# Shaping a minibinder against a bacterial STAS domain-containing protein

Our target is a STAS domain-containing protein from bacteria.

Target sequence: MDNPVIFLFKHSGKESYIQIQGELSPKTVYDIYSFLSDSLSPHCQHLTIDLKEIDQYTTFGTFLLSSVVRELKKTIQSIRILGISSGQEGNFKNLGMLNLPEYNPSCGFEGTTSLMEG

Starting binder: SPEEDRAEARHYQRAYREAKRIARALSRELRARIPRSSSGRDARVMAKLIGLLPDAVDDVRDSLRIAEAKV

Computed backbone of the complex, before any changes:
Amino acid sequence: MDNPVIFLFKHSGKESYIQIQGELSPKTVYDIYSFLSDSLSPHCQHLTIDLKEIDQYTTFGTFLLSSVVRELKKTIQSIRILGISSGQEGNFKNLGMLNLPEYNPSCGFEGTTSLMEG
Amino acid sequence: SPEEDRAEARHYQRAYREAKRIARALSRELRARIPRSSSGRDARVMAKLIGLLPDAVDDVRDSLRIAEAKV
Repeated sequence: MDNPVIFLFKHSGKESYIQIQGELSPKTVYDIYSFLSDSLSPHCQHLTIDLKEIDQYTTFGTFLLSSVVRELKKTIQSIRILGISSGQEGNFKNLGMLNLPEYNPSCGFEGTTSLMEG
Repeated sequence: SPEEDRAEARHYQRAYREAKRIARALSRELRARIPRSSSGRDARVMAKLIGLLPDAVDDVRDSLRIAEAKV
């Protein structure tokens, strides 16, 4: 219950934003999902998951995050993932988390694609 | 090209095998973190997360099926 959580959460209207910081691990993802289950408005339609402050990726954490995103898409109209490190884009592609494979100029970073799905 | 299609299929064959391995190992790790005396809520969240793993593996399998159809 009292496990530390390293993230920033903002909520306004039908939009929510969460920035995950530090290590993307199974523990971090468990903490995020547990928090969202308690805190995400039932009226939330748009969720942004920001990874720009992730400094260490783990395969297990990334896989679990993809599973969580897939589940959340059942009730949230669109989910967008931002800030994926360029060295990690392939892993996210393999897990079906990118719909446009390699480019997202509207997000302003090169070689990395994050796309919301409704 | 036929060679690119075969390479893509081999890539997703490896990805599917890896996804299955990760899902099994992660399921064990998550189960090991559920104490017998954990609250019903914590157990439900953990069980939910474990239950999501097969769907993620199925997504990779679907990608493999698409890639194999091109070969």

Every structure and binding outcome here comes from computation, not from measurement.

## The second helix and its neighbors

We begin with L52Q, in the binder's second helix, and the modelled interface deteriorates sharply. L52 lies against the target's S67, V68 and E71. Glutamine reaches R70 and hydrogen-bonds to E71 but gives up V68, which binder L49 now touches, while binder K48 leaves target Y33. The new hydrogen bond apparently cannot repay the loss of leucine's nonpolar packing. The starting design remains the current lead.

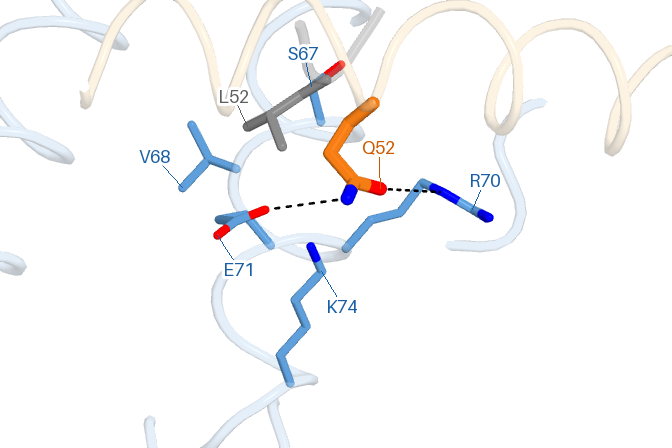
L52Q beside target S67, V68, R70 and E71, with the old side chain in gray, the new one in orange and target residues in blue. Throughout, dashed lines are the polar contacts of just the one model drawn; only those that persist from model to model count as bonds in the text.

The next candidate combines H11Y, A19F, R41H and L53G, and predicted binding is greatly reduced. In the current lead, H11 hydrogen-bonds to target N94, A19 and L53 touch target F63, and R41 bonds with target S34 and D38. The mutant cannot be placed reliably. Histidine is shorter than arginine and mostly neutral, and glycine tends to loosen helices, but we cannot single out a cause.

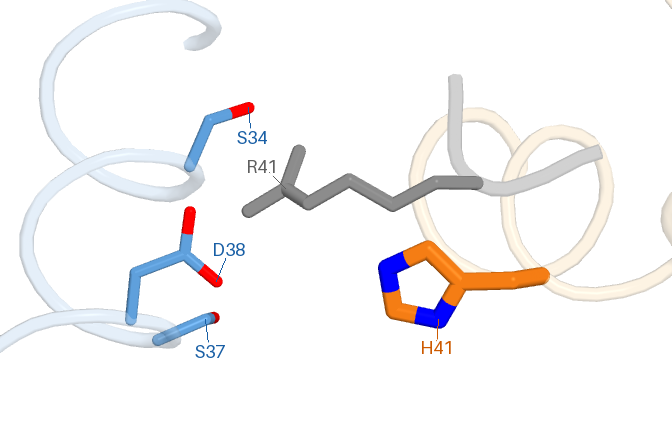
R41H near target S34, S37 and D38.

Now take A19L, A25M, L26Q and D59E, which together are predicted to destabilize the complex severely. The original first-helix residues cover the target's nonpolar P26, F60, F63 and L64, while D59 forms a salt bridge with target R70. No dependable binding mode emerges, so crowding or added polarity on that patch is only a possible explanation.

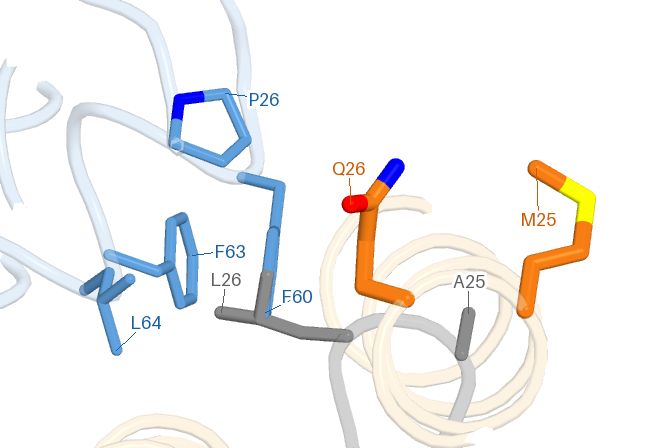
L26Q and A25M with target P26, F60, F63 and L64.

## Around the target's R70, Y30 and E71

With D59I alone, the modelled interaction gets much weaker. Isoleucine still touches target R70, but an uncharged side chain cannot keep the salt bridge. Binder L52 also slips off target V68. This suggests that contact with the arginine is not enough without a complementary charge.

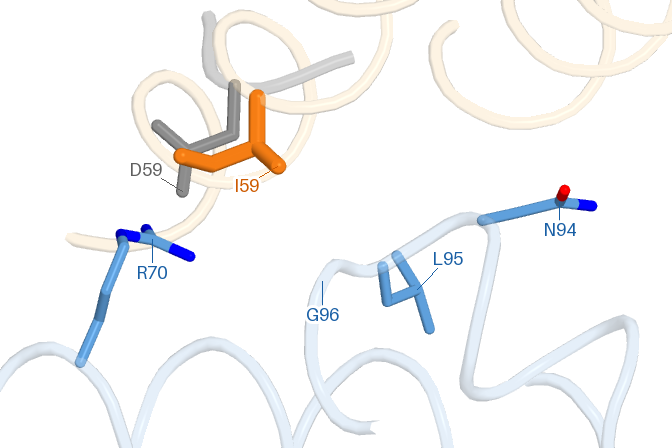
D59I with target R70, N94 and L95.

D42F replaces another aspartate, and predicted binding is essentially unchanged. D42 only grazes target Y30, whereas phenylalanine rests against it. Binder L49, however, trades Y30 for target S67 and V68, and binder L26 and K48 lose target P26 and Y33, respectively. Gains and losses may cancel, and the mutation is not kept.

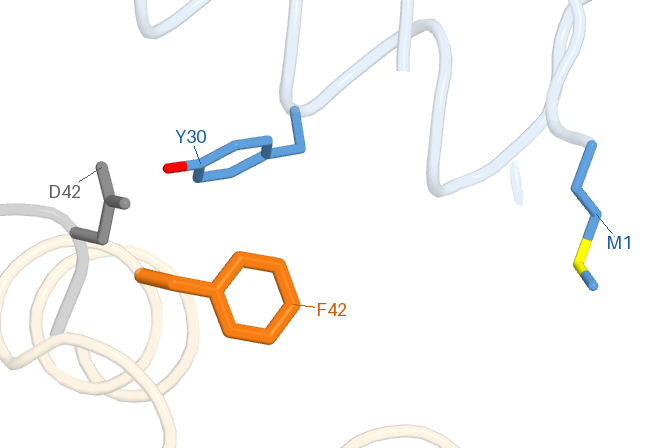
D42F with target M1 and Y30.

What about K48Q? The modelled interface deteriorates markedly. Lysine lies along target Y33 and E71 and pairs its charge with the glutamate. The shorter, neutral glutamine merely brushes Y33, and binder L52 again loses target V68. Both reach and charge probably matter here.

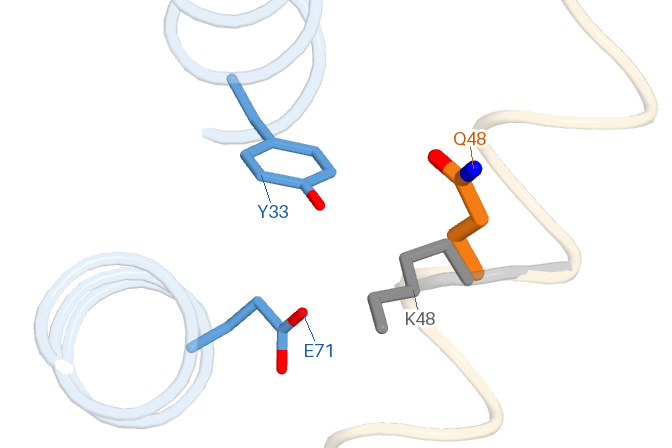
K48Q with target Y33 and E71.

## The F63 patch and the binder's C-terminal end

L53S comes next, and it is predicted to destabilize the complex greatly. Leucine sits against target F63, while the serine variant finds no convincing position on the target. Because this mutation stands alone, we can infer that a small polar group is a poor substitute for nonpolar bulk here, which also fits the earlier candidate containing L53G.

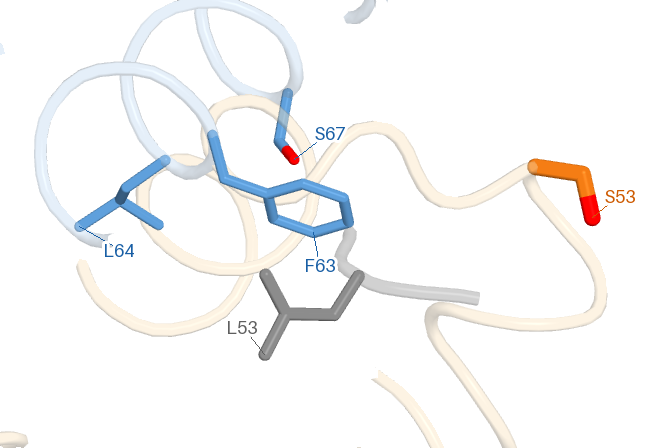
L53S, with the variant overlaid on the earlier design's pose, near target F63, L64 and S67.

When D55W, A56I, D59E and V60T arrive together, predicted binding falls steeply. Originally D55 and D59 meet target R70, A56 touches target F63, and V60 skims target N94. The mutant's placement is too uncertain to read contacts from. Bulkier side chains might hold the helix away, though no mutation is isolated.

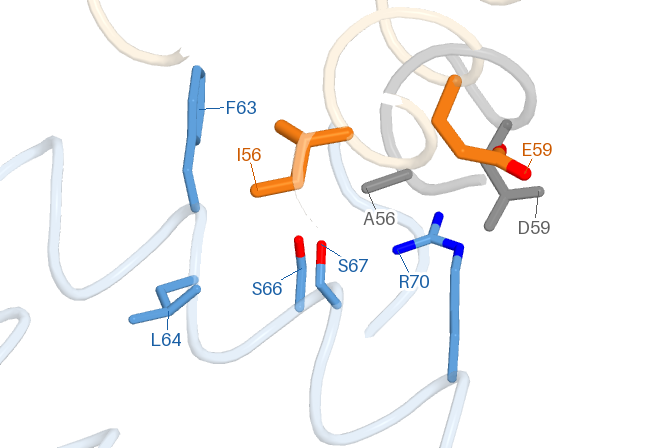
A56I and D59E with target F63, L64, S67 and R70.

Still working from the starting design, we come to E68L, and the modelled interface improves. Neither glutamate nor leucine makes steady target contact from this spot near the binder's C-terminus, yet the binder shifts. Its Y12 now meets target F63 and hydrogen-bonds to N91, and its A15 reaches target T59. In exchange, binder H11 loses its hydrogen bond to target N94, and binder I22 leaves target T59 and F63. The contacts do not explain how the mutation prompts this move. E68L is carried forward in the current lead.

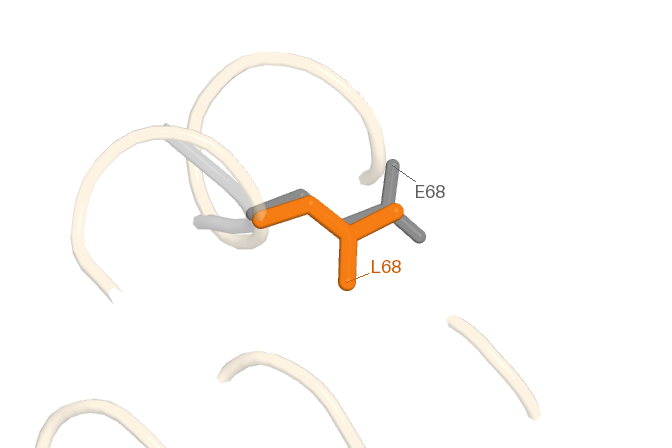
E68L, with the old binder overlaid on the new pose and no target residue near enough to draw.

## The flanks at target N91 and Y33

Adding Y12W leaves predicted binding about where it was. Tyrosine touches target F63 and hydrogen-bonds to N91 and N94. Tryptophan keeps only the F63 contact, and binder S63 loses its own contact with that ring. Those hydrogen bonds seem dispensable, at least with a large aromatic in place. We keep tyrosine.

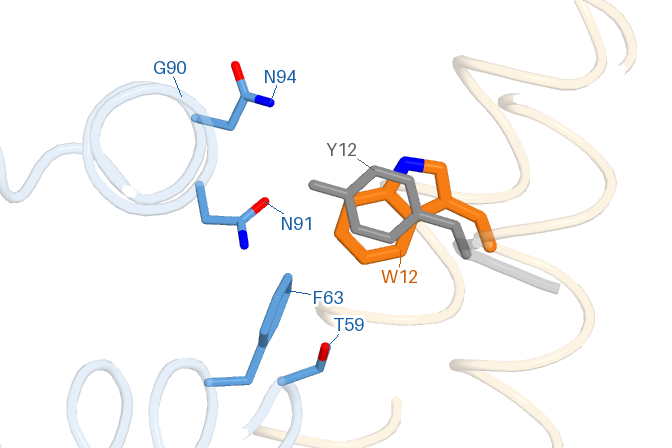
Y12W among target T59, F63, N91 and N94.

With V45T, the modelled interaction holds steady. Both side chains lie against target Y33 and S34. Threonine has nearly valine's branched shape, so shape may count for more than polarity at this spot. The current lead retains valine.

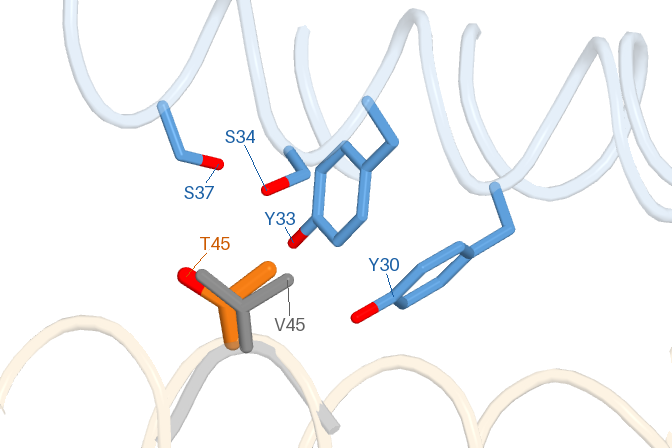
V45T with target Y30, Y33, S34 and S37.

## Both helices across the aromatic surface

A candidate carrying A19V, A23W, R41N and D55H makes the modelled interaction far weaker. In the current lead, both alanines face target F60, R41 pairs with target D38, and D55 has only glancing contact with target S67 and R70. No trustworthy arrangement is found for the mutant. Crowding at F60 and removal of arginine's charge are both plausible causes.

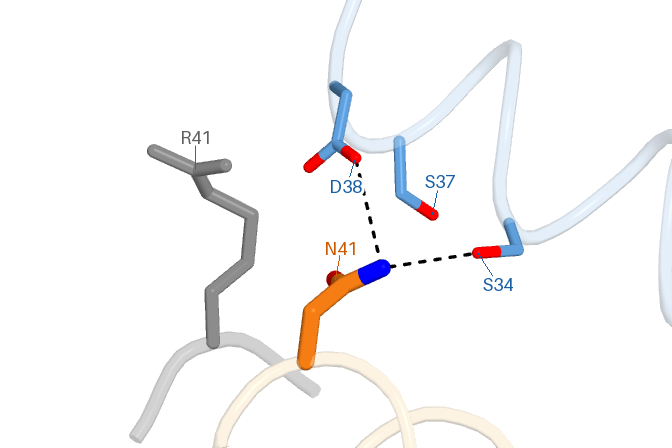
R41N near target S34, S37 and D38.

Consider H11F, A23S, L49F and L53M: predicted binding is sharply reduced. The binder shifts, and neither F11 nor S23 holds a steady contact, whereas A23 had touched target F60. Position 49 exchanges target Y30 for V68 while keeping L64, and position 53 moves from target F60 and L64 to F63. Binder R41 loses its salt bridge to target D38, and binder K48 no longer lies along target Y33 and E71. Altered central packing may be displacing these charged residues, but we cannot say which mutation is responsible.

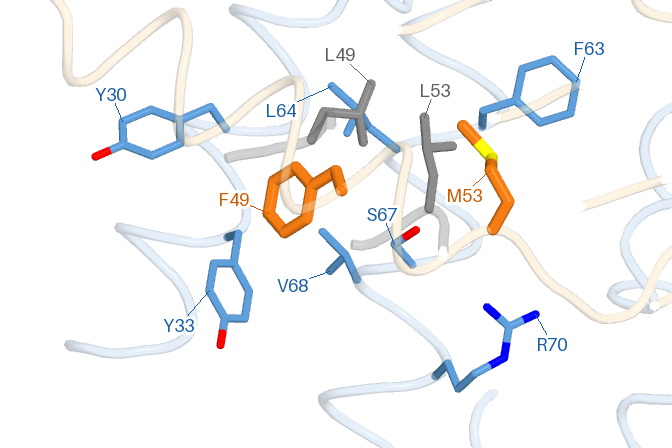
L49F and L53M, with the old binder overlaid on the new pose, among target Y30, F63, L64 and V68.

D59E now appears by itself, and the modelled interface deteriorates. Glutamate preserves the packing against target F63 and L95 and the salt bridge to R70, so the contacts do not account for the difference. Perhaps the longer, more flexible side chain fits less comfortably. Read alongside D59I, this suggests that length matters as well as charge.

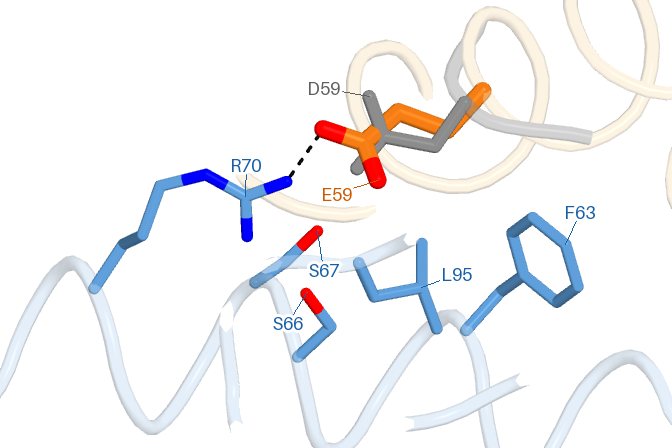
D59E with target F63, R70 and L95.

## Near target Y30, and along the first helix

The combination of L26M, P35R, L49A and S63T is predicted to stabilize the complex. M26 reaches target P26, where the current lead's leucine has no steady contact. A49 touches target Y30 and Y33 in place of leucine's Y30 and L64. T63 keeps serine's contact with target F63, and position 35 engages the target neither before nor after.

Nearby, binder R41 gains a hydrogen bond to the backbone of target S37, binder V45 meets S37, and binder L52 trades target S67 for Y33. Binder M46 and D59 let go of target Y30 and L95, respectively. A smaller residue at 49 may let the helix settle toward Y33, but the credit belongs to the set. All four mutations join E68L in the current lead.

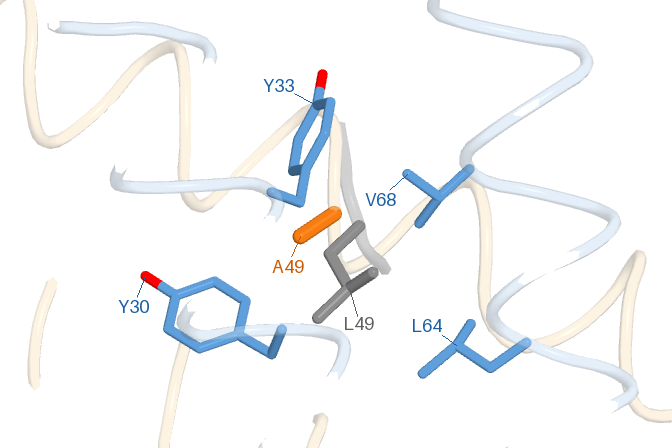
L49A with target Y30, Y33, L64 and V68.

From there, A49V makes no appreciable difference to predicted binding. Valine touches the same target residues, Y30 and Y33. Binder M46 regains Y30, while the newly acquired contacts of binder R41, V45 and L52 disappear. Those particular contacts therefore seem inessential, and either small side chain appears to fit. Alanine stays.

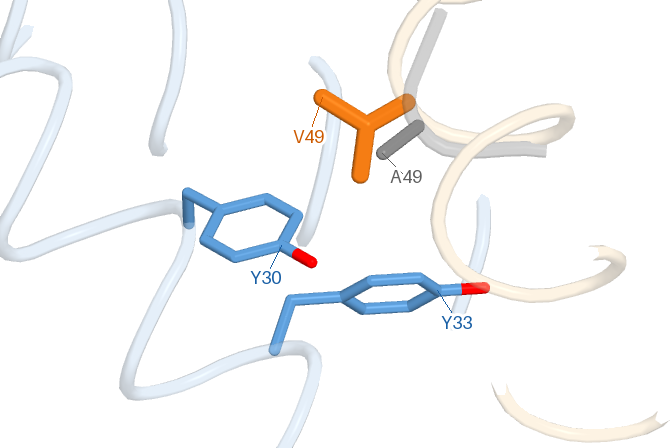
A49V with target Y30 and Y33.

With R28A, in the first helix, the modelled interface is much the same. Neither arginine nor alanine has a lasting contact with the target, which probably explains the indifference. The mutation is not adopted.

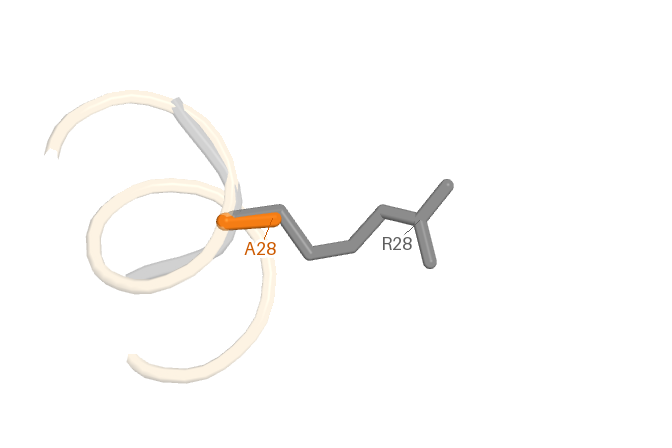
R28A, with no target residue near enough to draw.

## What this target wants from a binder

The best design overall carries L26M, P35R, L49A, S63T and E68L. Its interface is modelled with confidence, and its predicted binding is greatly improved over the start.

Final binder: SPEEDRAEARHYQRAYREAKRIARAMSRELRARIRRSSSGRDARVMAKAIGLLPDAVDDVRDTLRIALAKV

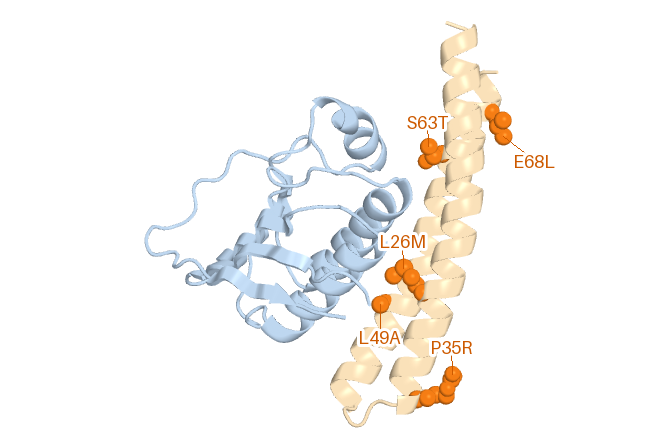
The whole final complex, with the target in pale blue, the binder in pale orange and side chains that differ from the start as orange spheres.

The predictions favor a largely nonpolar face over the target's F60, F63 and L64. Binder A19, I22, A23, L53, A56, V57 and V60 supply it, joined at F63 by T63 and an aromatic at position 12. Toward the target's Y30, Y33 and V68, they favor leucine at binder position 52, and accept alanine or valine at 49 and valine or threonine at 45. Binder M26 covers target P26, although its contribution is never isolated.

Around that face, the predictions favor complementary charges: binder K48 with target E71, and binder D59, in preference to glutamate, with target R70. Binder R41 pairs with target D38, but is changed only alongside other residues. Leucine is also preferred to glutamate at binder position 68, despite making no steady contact.

They argue against glutamine at 52, serine at 53, and removing the charge at 48 or 59. More tentatively, they discourage enlarging the alanines at 19, 23 and 56, since every combination that does so greatly reduces predicted binding.